# Side-chain replacements in an antibody Fv against a Nocardia WXG100 protein

The starting design is an antibody Fv modelled against a helical surface of a WXG100 family type VII secretion target from Nocardia. All structures and binding effects described here are computed, not measured in a laboratory.

Target sequence: MGDELSISPEKVRAAATRLVSLQATLTAAARDIDTKNTSLYDGWTGSAAESMKQIWQRDFGEMKTFIDELTGLAENLTTVADQVEATDTANSNAITQIQAPGNERDA

Starting design: VH: EVQLVESGGGLVQPGGSLRLSCAASGFRFDYYYMSWVRQAPGKGLEWVSLISPVGGATYYADSVKGRFTISRDNSKNTLYLQMNSLRAEDTAVYYCARIRFPAFDLAMAVWGQGTLVTVSS VL: DIQMTQSPSSLSASVGDRVTITCQASQDIYKLLNWYQQKPGKAPKLLIYDADKLQTGVPSRFSGSGSGTDFTFTISSLQPEDIATYYCQQSYSYRLTFGQGTKVEIK

This is the structural model for those sequences.
């Protein structure tokens, strides 16, 4: 069948699962980097230390926002998979009824 | 409707084993970090374990590390806690909790009603 | 592990009073702190996440503030149904920890 326009709900759900896994990986990485950076600041004071802390706080906040957006994308993909699956079920039922012998208009 | 239902608690002798289950429904289970939290009678909340959405990462409190194993079966929407080498101080109500989505704040937004584990001779 | 110290351990107040509970972390945890309510015989309930964000369905008389190491939880006007033990929980580390709890009673 050359119907490449038909989206597989299984493939879309697999993509959503990969995004959730990526989100979890990025969250762990961001937290690990923050832990290492925080330990570097232990006992370090002055204007340079404060500047570094402020820059990292901004970057940490931006990473949190980006990671949160990945969850939104995973939710959207799940919705699409559910919609495609419902459509595919409806189309399959319609095709079965068209193929039934009693549904012939030429006869 | 989002629900978490724990089971598998009971009375066990010191050194024994139990497996707790948490049946999840009403949400995409494989999207969420899941956690176990316990509360000894008359005491505060104590975090026990945390597991990532696909089970690739697990974390444990020092008090249970090496004795307890968190796992999940995403095809059955079920979280597990295998508890081995049980001690009297493991006596508690054990709660299953779902982490908020997005998970960065690791806030436990949905809780089960708990299952009692009693470790006594 | 990150230790969370709540103050006070217990308090009694009259209906309508402003109630304040503090939570101190043993290290900087940014705003990665959550607050829970647990009524006798019930599972805990999330009230506040990320230090100052109100969970869906939670009354606006509950609020949180703070960052770094010092955090405050406030009930602006205590109601009879607010009799509970309140817990803070840090989420900076994947090795989560709770404060010891604050029991709130009505005089």
């Amino acid at each position: 069948m050359g119907d490449e326009l038909s989206i597989s709900p299984e493939k879309v759900r697999a993509a959503a699962t990969r995004l959730v896994s990526l989100q979890a990986t990025l969250t762990a990485a961001a937290r690990d980097i923050d832990t290492k950076n925080t330990s570097l600041y232990d006992g370090w004071t002055g204007s340079a230390a404060e500047s570094m802390k402020q820059i990292w706080q901004r970057d940490f906040g931006e990473m949190k926002t980006f990671i949160d957006e990945l969850t939104g994308l995973a939710e959207n993909l799940t919705t699409v998979a559910d919609q495609v699956e419902a459509t595919d079920t409806a189309n399959s039922n319609a095709i079965t009824q068209i193929q039934a012998p009693g549904n012939e208009r030429d006869a | 409707e989002v629900q978490l239902v724990e089971s598998g608690g009971g009375l066990v002798q010191p050194g024994g084993s139990l497996r707790l289950s948490c049946a999840a429904s009403g949400f995409r289970f494989d999207y969420y970090y899941m956690s176990w939290v316990r509360q000894a009678p008359g005491k505060g909340l104590e975090w026990v374990s945390l597991i990532s959405p696909v089970g690739g990462a697990t974390y444990y409190a020092d008090s249970v590390k090496g004795r307890f194993t968190i796992s999940r079966d995403n095809s059955k929407n079920t979280l597990y806690l295998q508890m081995n080498s049980l001690r009297a101080e493991d006596t508690a109500v054990y709660y299953c909790a779902r982490i908020r989505f997005p998970a960065f704040d690791l806030a436990m937004a949905v809780w089960g009603q708990g299952t009692l584990v009693t470790v006594s001779s | 592990d990150i230790q969370m110290t709540q103050s006070p351990s217990s308090l009694s107040a009259s209906v309508g009073d402003r109630v304040t509970i503090t939570c101190q972390a043993s290290q900087d945890i940014y705003k990665l702190l959550n607050w829970y309510q647990q009524k006798p015989g019930k599972a805990p309930k999330l009230l506040i996440y990320d230090a100052d964000k109100l969970q869906t369905g939670v009354p606006s008389r509950f609020s949180g503030s703070g960052s770094g190491t010092d955090f405050t939880f406030t009930i602006s006007s205590l109601q009879p149904e607010d009799i509970a033990t309140y817990y803070c929980q840090q989420s900076y580390s994947y090795r989560l920890t709770f404060g010891q709890g604050t029991k709130v009673e009505i005089k």

Binder residues are marked HC (heavy chain) or LC (light chain) and numbered sequentially along each chain. Unmarked residues belong to the target.

CDR-H3 occupies the middle of the site, with HC F104 lying against T27, F60, K64 and I67. On one side, CDR-H1 and CDR-H2 cover the region around T17, V20 and A24. On the other, the light chain hydrogen-bonds to R31, D34 and W56 and forms a salt bridge with K64. Each variant is compared with the parent, the best design up to that point.

## HC F101L

The HC F101L variant is predicted to bind the target better. In CDR-H3, the phenylalanine rests against T71 and E75, whereas the leucine meets V20. A smaller aliphatic side chain may fit more easily between these helices, although CDR-H1 contacts shift too, including loss of the hydrogen bond from HC D30 to T17. This variant becomes the parent.

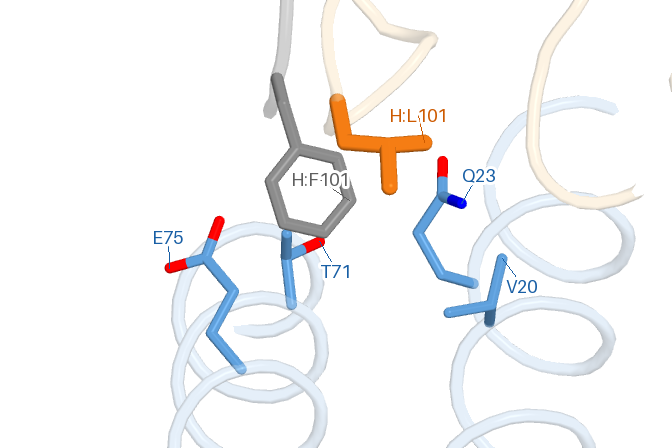
HC F101L near target V20, Q23, T71 and E75, with the old side chain gray, the new one orange and target residues blue. These views use one predicted model apiece and draw its polar contacts as dashes; the discussion ignores those that don't recur across predictions.

## LC D28Y/Y30E

The LC D28Y/Y30E variant's predicted engagement with the target fades. In CDR-L1, LC D28 only grazes Q57, and its replacement reaches T38. However, LC Y30 gives up hydrogen bonds to D34 and W56 and packing against D34, Q57 and F60, leaving a glutamate beside the acidic D34. Lost packing and charge repulsion are plausible causes, though neither replacement is isolated.

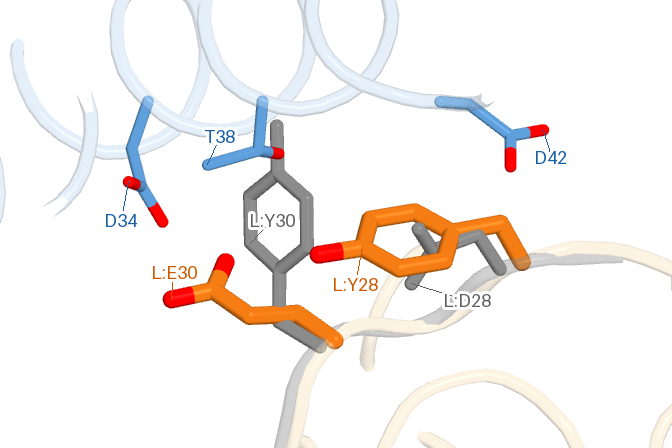
LC D28Y/Y30E near target D34, T38 and D42, with the parent laid onto the new pose.

## HC A103P

Upon HC A103P, the complex is predicted to form far less readily. This CDR-H3 alanine makes only slight contact with Q23 and T27, and the model cannot place the variant reliably. Proline restricts the loop backbone, but the contacts do not explain the loss.

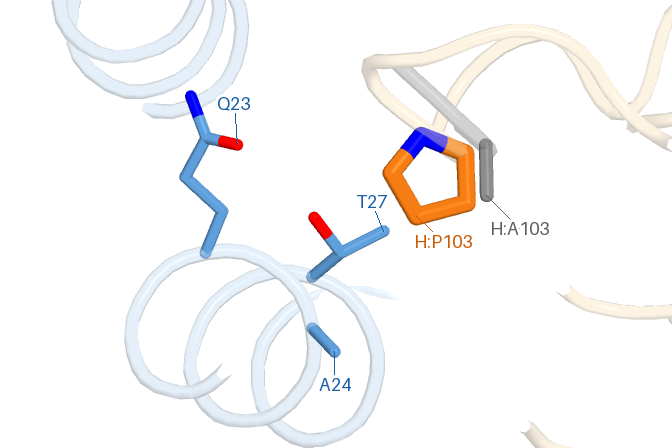
HC A103P near target Q23, A24 and T27.

## HC L101Y and LC D28T

From what the model says, HC L101Y with LC D28T likely diminishes binding greatly. The pair replaces the leucine against V20 and an aspartate that scarcely reaches Q57, and no dependable pose emerges. Restoring aromatic bulk at HC 101 may be unfavorable, but the light-chain replacement could also contribute.

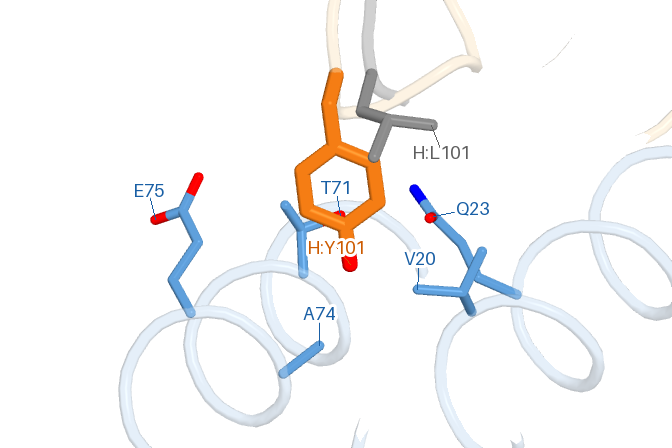
HC L101Y near target V20, Q23, T71, A74 and E75.

## HC Y31V

Set against the parent, the HC Y31V variant is far inferior in predicted binding. The CDR-H1 tyrosine hydrogen-bonds to T17 and lies against T17 and V20. Valine is short and branches close to the backbone, so it may fit this spot poorly, though the variant's pose is too uncertain to tell.

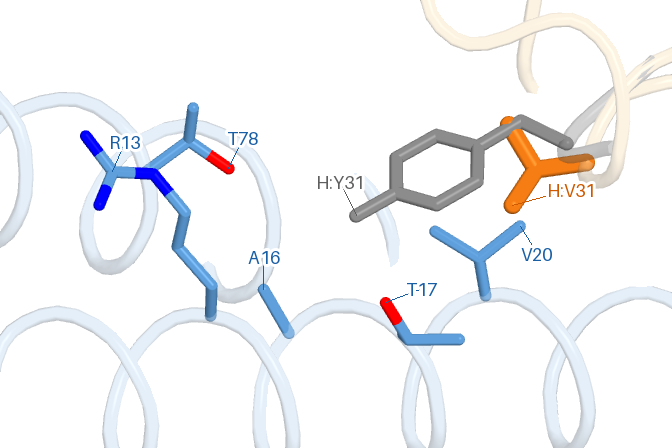
HC Y31V near target R13, A16, T17, V20 and T78, with the variant laid onto the parent's pose.

## LC L32Y/D50G

Were the binder to take on LC L32Y/D50G, the expected result would be a loss of binding. In the parent, LC L32 leans on K64 and LC D50, in CDR-L2, pairs with its charge. The new tyrosine instead meets R31 and hydrogen-bonds to D34, while glycine makes no lasting contact. LC Y30 also loses its bond to D34. The new contacts apparently fail to repay those surrendered.

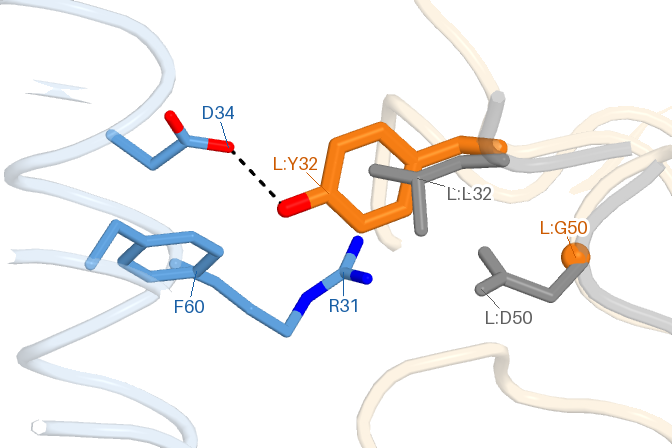
LC L32Y/D50G near target R31, D34 and F60, with the parent laid onto the new pose.

## HC L101Y and LC Y94Q

The variant combining HC L101Y with LC Y94Q is predicted to bind worse. It replaces the leucine touching V20 and the CDR-L3 ring lying against R31. Glutamine offers the arginine less flat surface, but with both replacements present and the pose unresolved, the cause remains open.

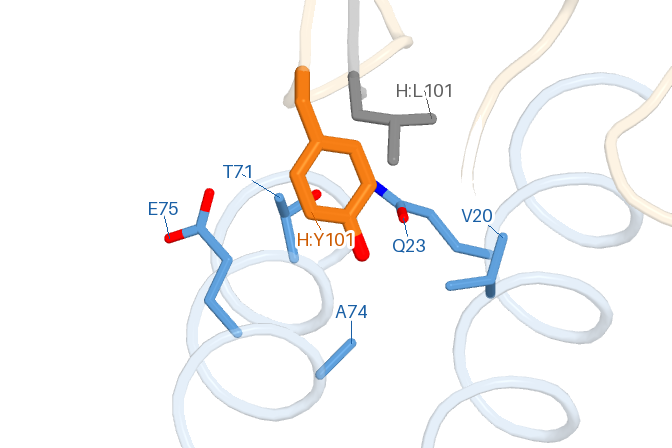
HC L101Y near target V20, Q23, T71, A74 and E75.

## HC A103R

The HC A103R variant's engagement with the target likely fades sharply. A long, charged side chain replaces the alanine that skims Q23 and T27, and the model finds no convincing placement. There may be too little room for arginine here.

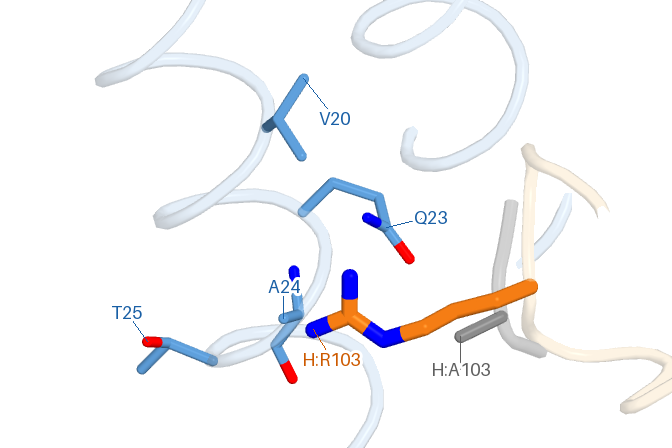
HC A103R near target V20, Q23, A24 and T25, with the variant laid onto the parent's pose.

## HC L101K

Upon HC L101K, the modelled complex forms much less readily, and its geometry is uncertain. Leucine offers V20 a nonpolar partner, whereas lysine brings a charge that is probably costly to shield from water, even with E75 nearby.

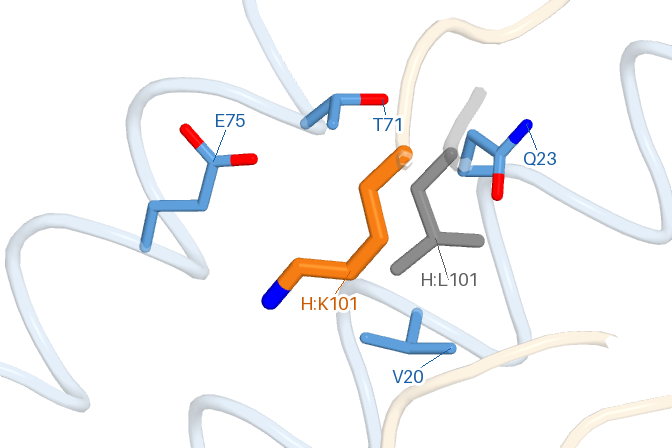
HC L101K near target V20, Q23, T71 and E75.

## LC Y30F

According to the model, LC Y30F likely weakens binding greatly. Phenylalanine retains the ring that meets D34, Q57 and F60 in the parent, but lacks the hydroxyl for hydrogen bonding to D34 and W56. No reliable pose results. Because only the hydroxyl differs, its polar contacts appear important.

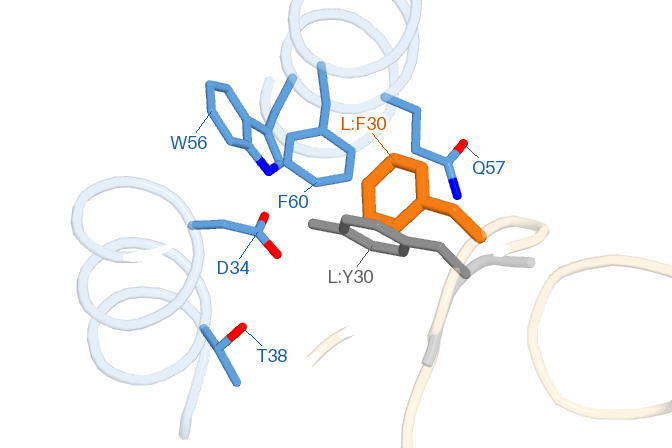
LC Y30F near target D34, T38, W56, Q57 and F60.

## HC L101R

Compared with the parent, the HC L101R variant shows far inferior predicted binding. The leucine that meets V20 again gives way to a positive charge, and again the model settles on no clear pose. Together with lysine, this suggests that the position prefers a compact, nonpolar side chain.

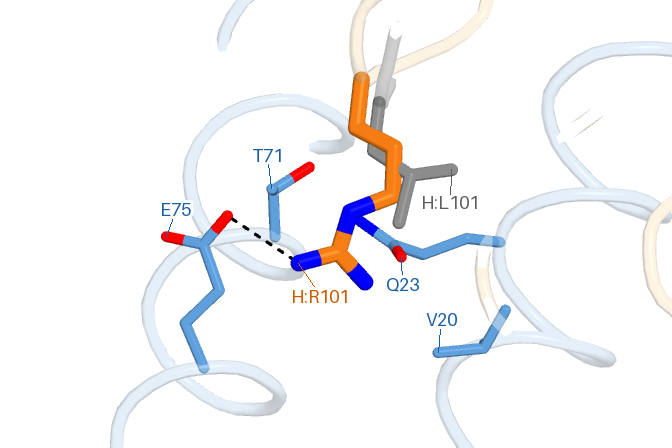
HC L101R near target V20, Q23, T71 and E75.

## HC Y31L/A103P

Were the binder to adopt HC Y31L/A103P, predicted binding would improve. HC L31 loses the tyrosine's hydrogen bond to T17 and only brushes V20 and T78, while HC P103 sits more firmly against Q23 than alanine does. Elsewhere, HC P53 gains contact with V20, and LC Y94 meets A28 and hydrogen-bonds to its backbone.

Proline alone fares very poorly on the same parent, so its effect depends on the accompanying replacement. A smaller residue at HC 31 may let the stiffened CDR-H3 seat differently, but HC Y31L is not tested alone. The pair is carried forward in the new parent.

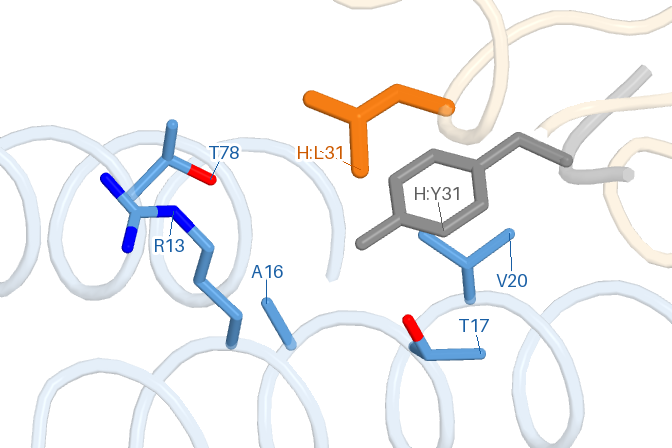
HC Y31L near target R13, A16, T17, V20 and T78.

## HC Y33L and LC D50S

The variant carrying HC Y33L and LC D50S is predicted to bind far worse. It removes a CDR-H1 ring in light contact with A24 and the carboxylate paired with K64. Serine cannot supply that charge, but the pose is unreliable and either replacement could be responsible.

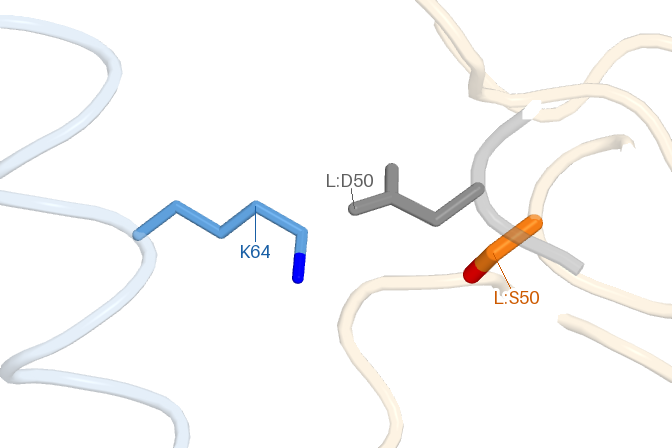
LC D50S near target K64.

## HC R28L/L101Y

The HC R28L/L101Y variant's computed engagement drops steeply, leaving no trustworthy pose. In this parent, HC R28 in CDR-H1 contacts and hydrogen-bonds to T78, while HC L101 lies against T71 and E75. Leucine at HC 28 removes a like charge near R13, but also the capacity for that bond. Every variant with tyrosine at HC 101 fares worse, though always with another replacement present.

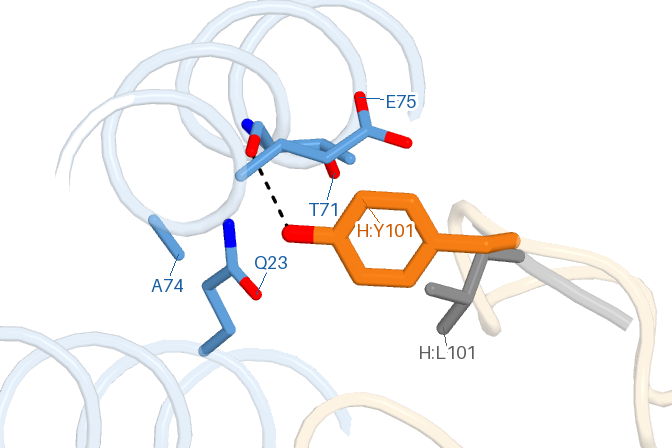
HC L101Y near target Q23, T71, A74 and E75.

## HC P102V

Upon HC P102V, the complex is expected to form less readily. The CDR-H3 proline rests against D68, whereas valine meets T71. Contacts appear elsewhere, at T17 and A30, but HC R28 loses its packing with T78, HC P53 leaves V20, and LC Y94 loses its bond to A28. Proline may hold the loop in a shape that suits the wider interface.

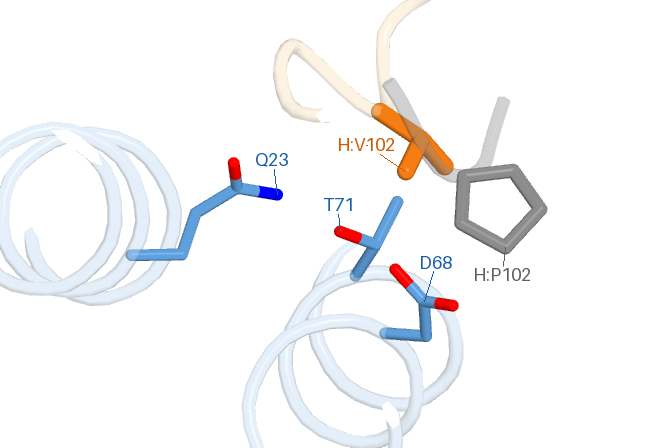
HC P102V near target Q23, D68 and T71.

## LC Y94F

The model indicates that LC Y94F likely enhances binding. The tyrosine's hydrogen bonds to R31 and the A28 backbone disappear, but phenylalanine keeps the packing against both and extends it to T27. HC F104 adds contact with A30 and a backbone hydrogen bond to D68, and LC Y92 bonds to T35. Dropping the hydroxyl seems to permit a closer fit, and this variant becomes the parent.

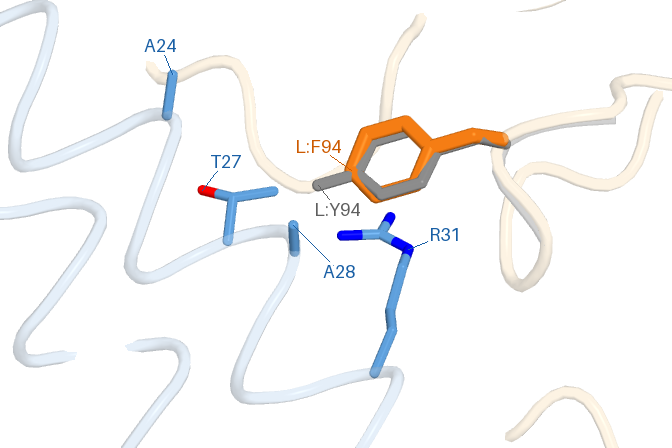
LC Y94F near target A24, T27, A28 and R31.

## LC D50N

Set against the parent, the LC D50N variant is about equal in predicted binding. Neutral asparagine loses the salt bridge and hardly reaches K64, but HC D105 takes over the pairing, at the price of lying near the acidic D68. This exchange may explain the unchanged outcome. The parent is retained.

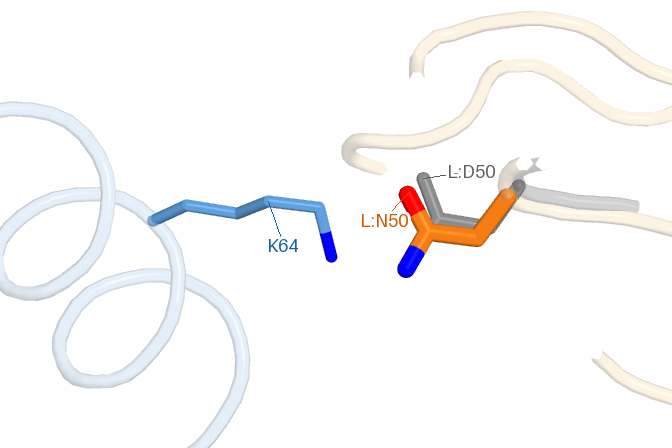
LC D50N near target K64.

## The resulting design

The best design carries HC Y31L/F101L/A103P and LC Y94F. Its predicted binding is far better than that of the starting design, with moderate confidence in the modelled interface.

Final design: VH: EVQLVESGGGLVQPGGSLRLSCAASGFRFDLYYMSWVRQAPGKGLEWVSLISPVGGATYYADSVKGRFTISRDNSKNTLYLQMNSLRAEDTAVYYCARIRLPPFDLAMAVWGQGTLVTVSS VL: DIQMTQSPSSLSASVGDRVTITCQASQDIYKLLNWYQQKPGKAPKLLIYDADKLQTGVPSRFSGSGSGTDFTFTISSLQPEDIATYYCQQSYSFRLTFGQGTKVEIK

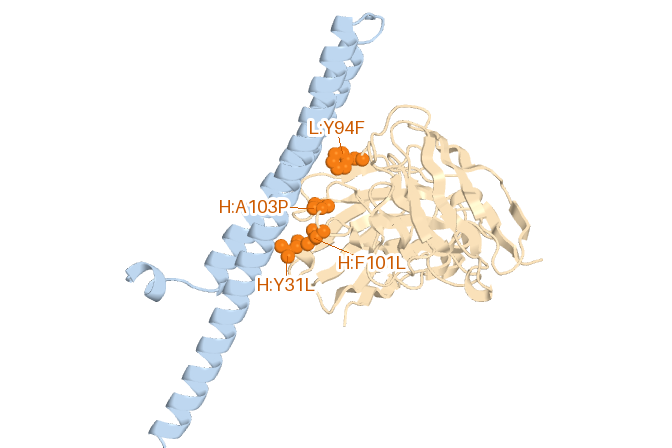
The whole final complex, with the target pale blue, the binder pale orange and side chains that differ from the start as orange spheres.

## What this target wants from a binder

The predictions favor an aromatic core with specific polar contacts around it. HC F104, never varied, covers T27, A30, R31, F60, K64 and I67, while the backbones of HC F104, LC S91 and LC Y92 hydrogen-bond to R31. Beside D34, LC 30 favors tyrosine with its hydroxyl intact, whereas LC 94 prefers phenylalanine against T27, A28 and R31. An acidic partner for K64 appears useful, whether LC D50 or HC D105.

In CDR-H3, the model favors leucine at HC 101 near T71 and proline at HC 102 against D68. Proline at HC 103 meets Q23, but is favored only together with HC L31. Replacements to avoid include positive charge or aromatic bulk at HC 101, arginine at HC 103, valine at HC 31 or HC 102, and probably an acid at LC 30.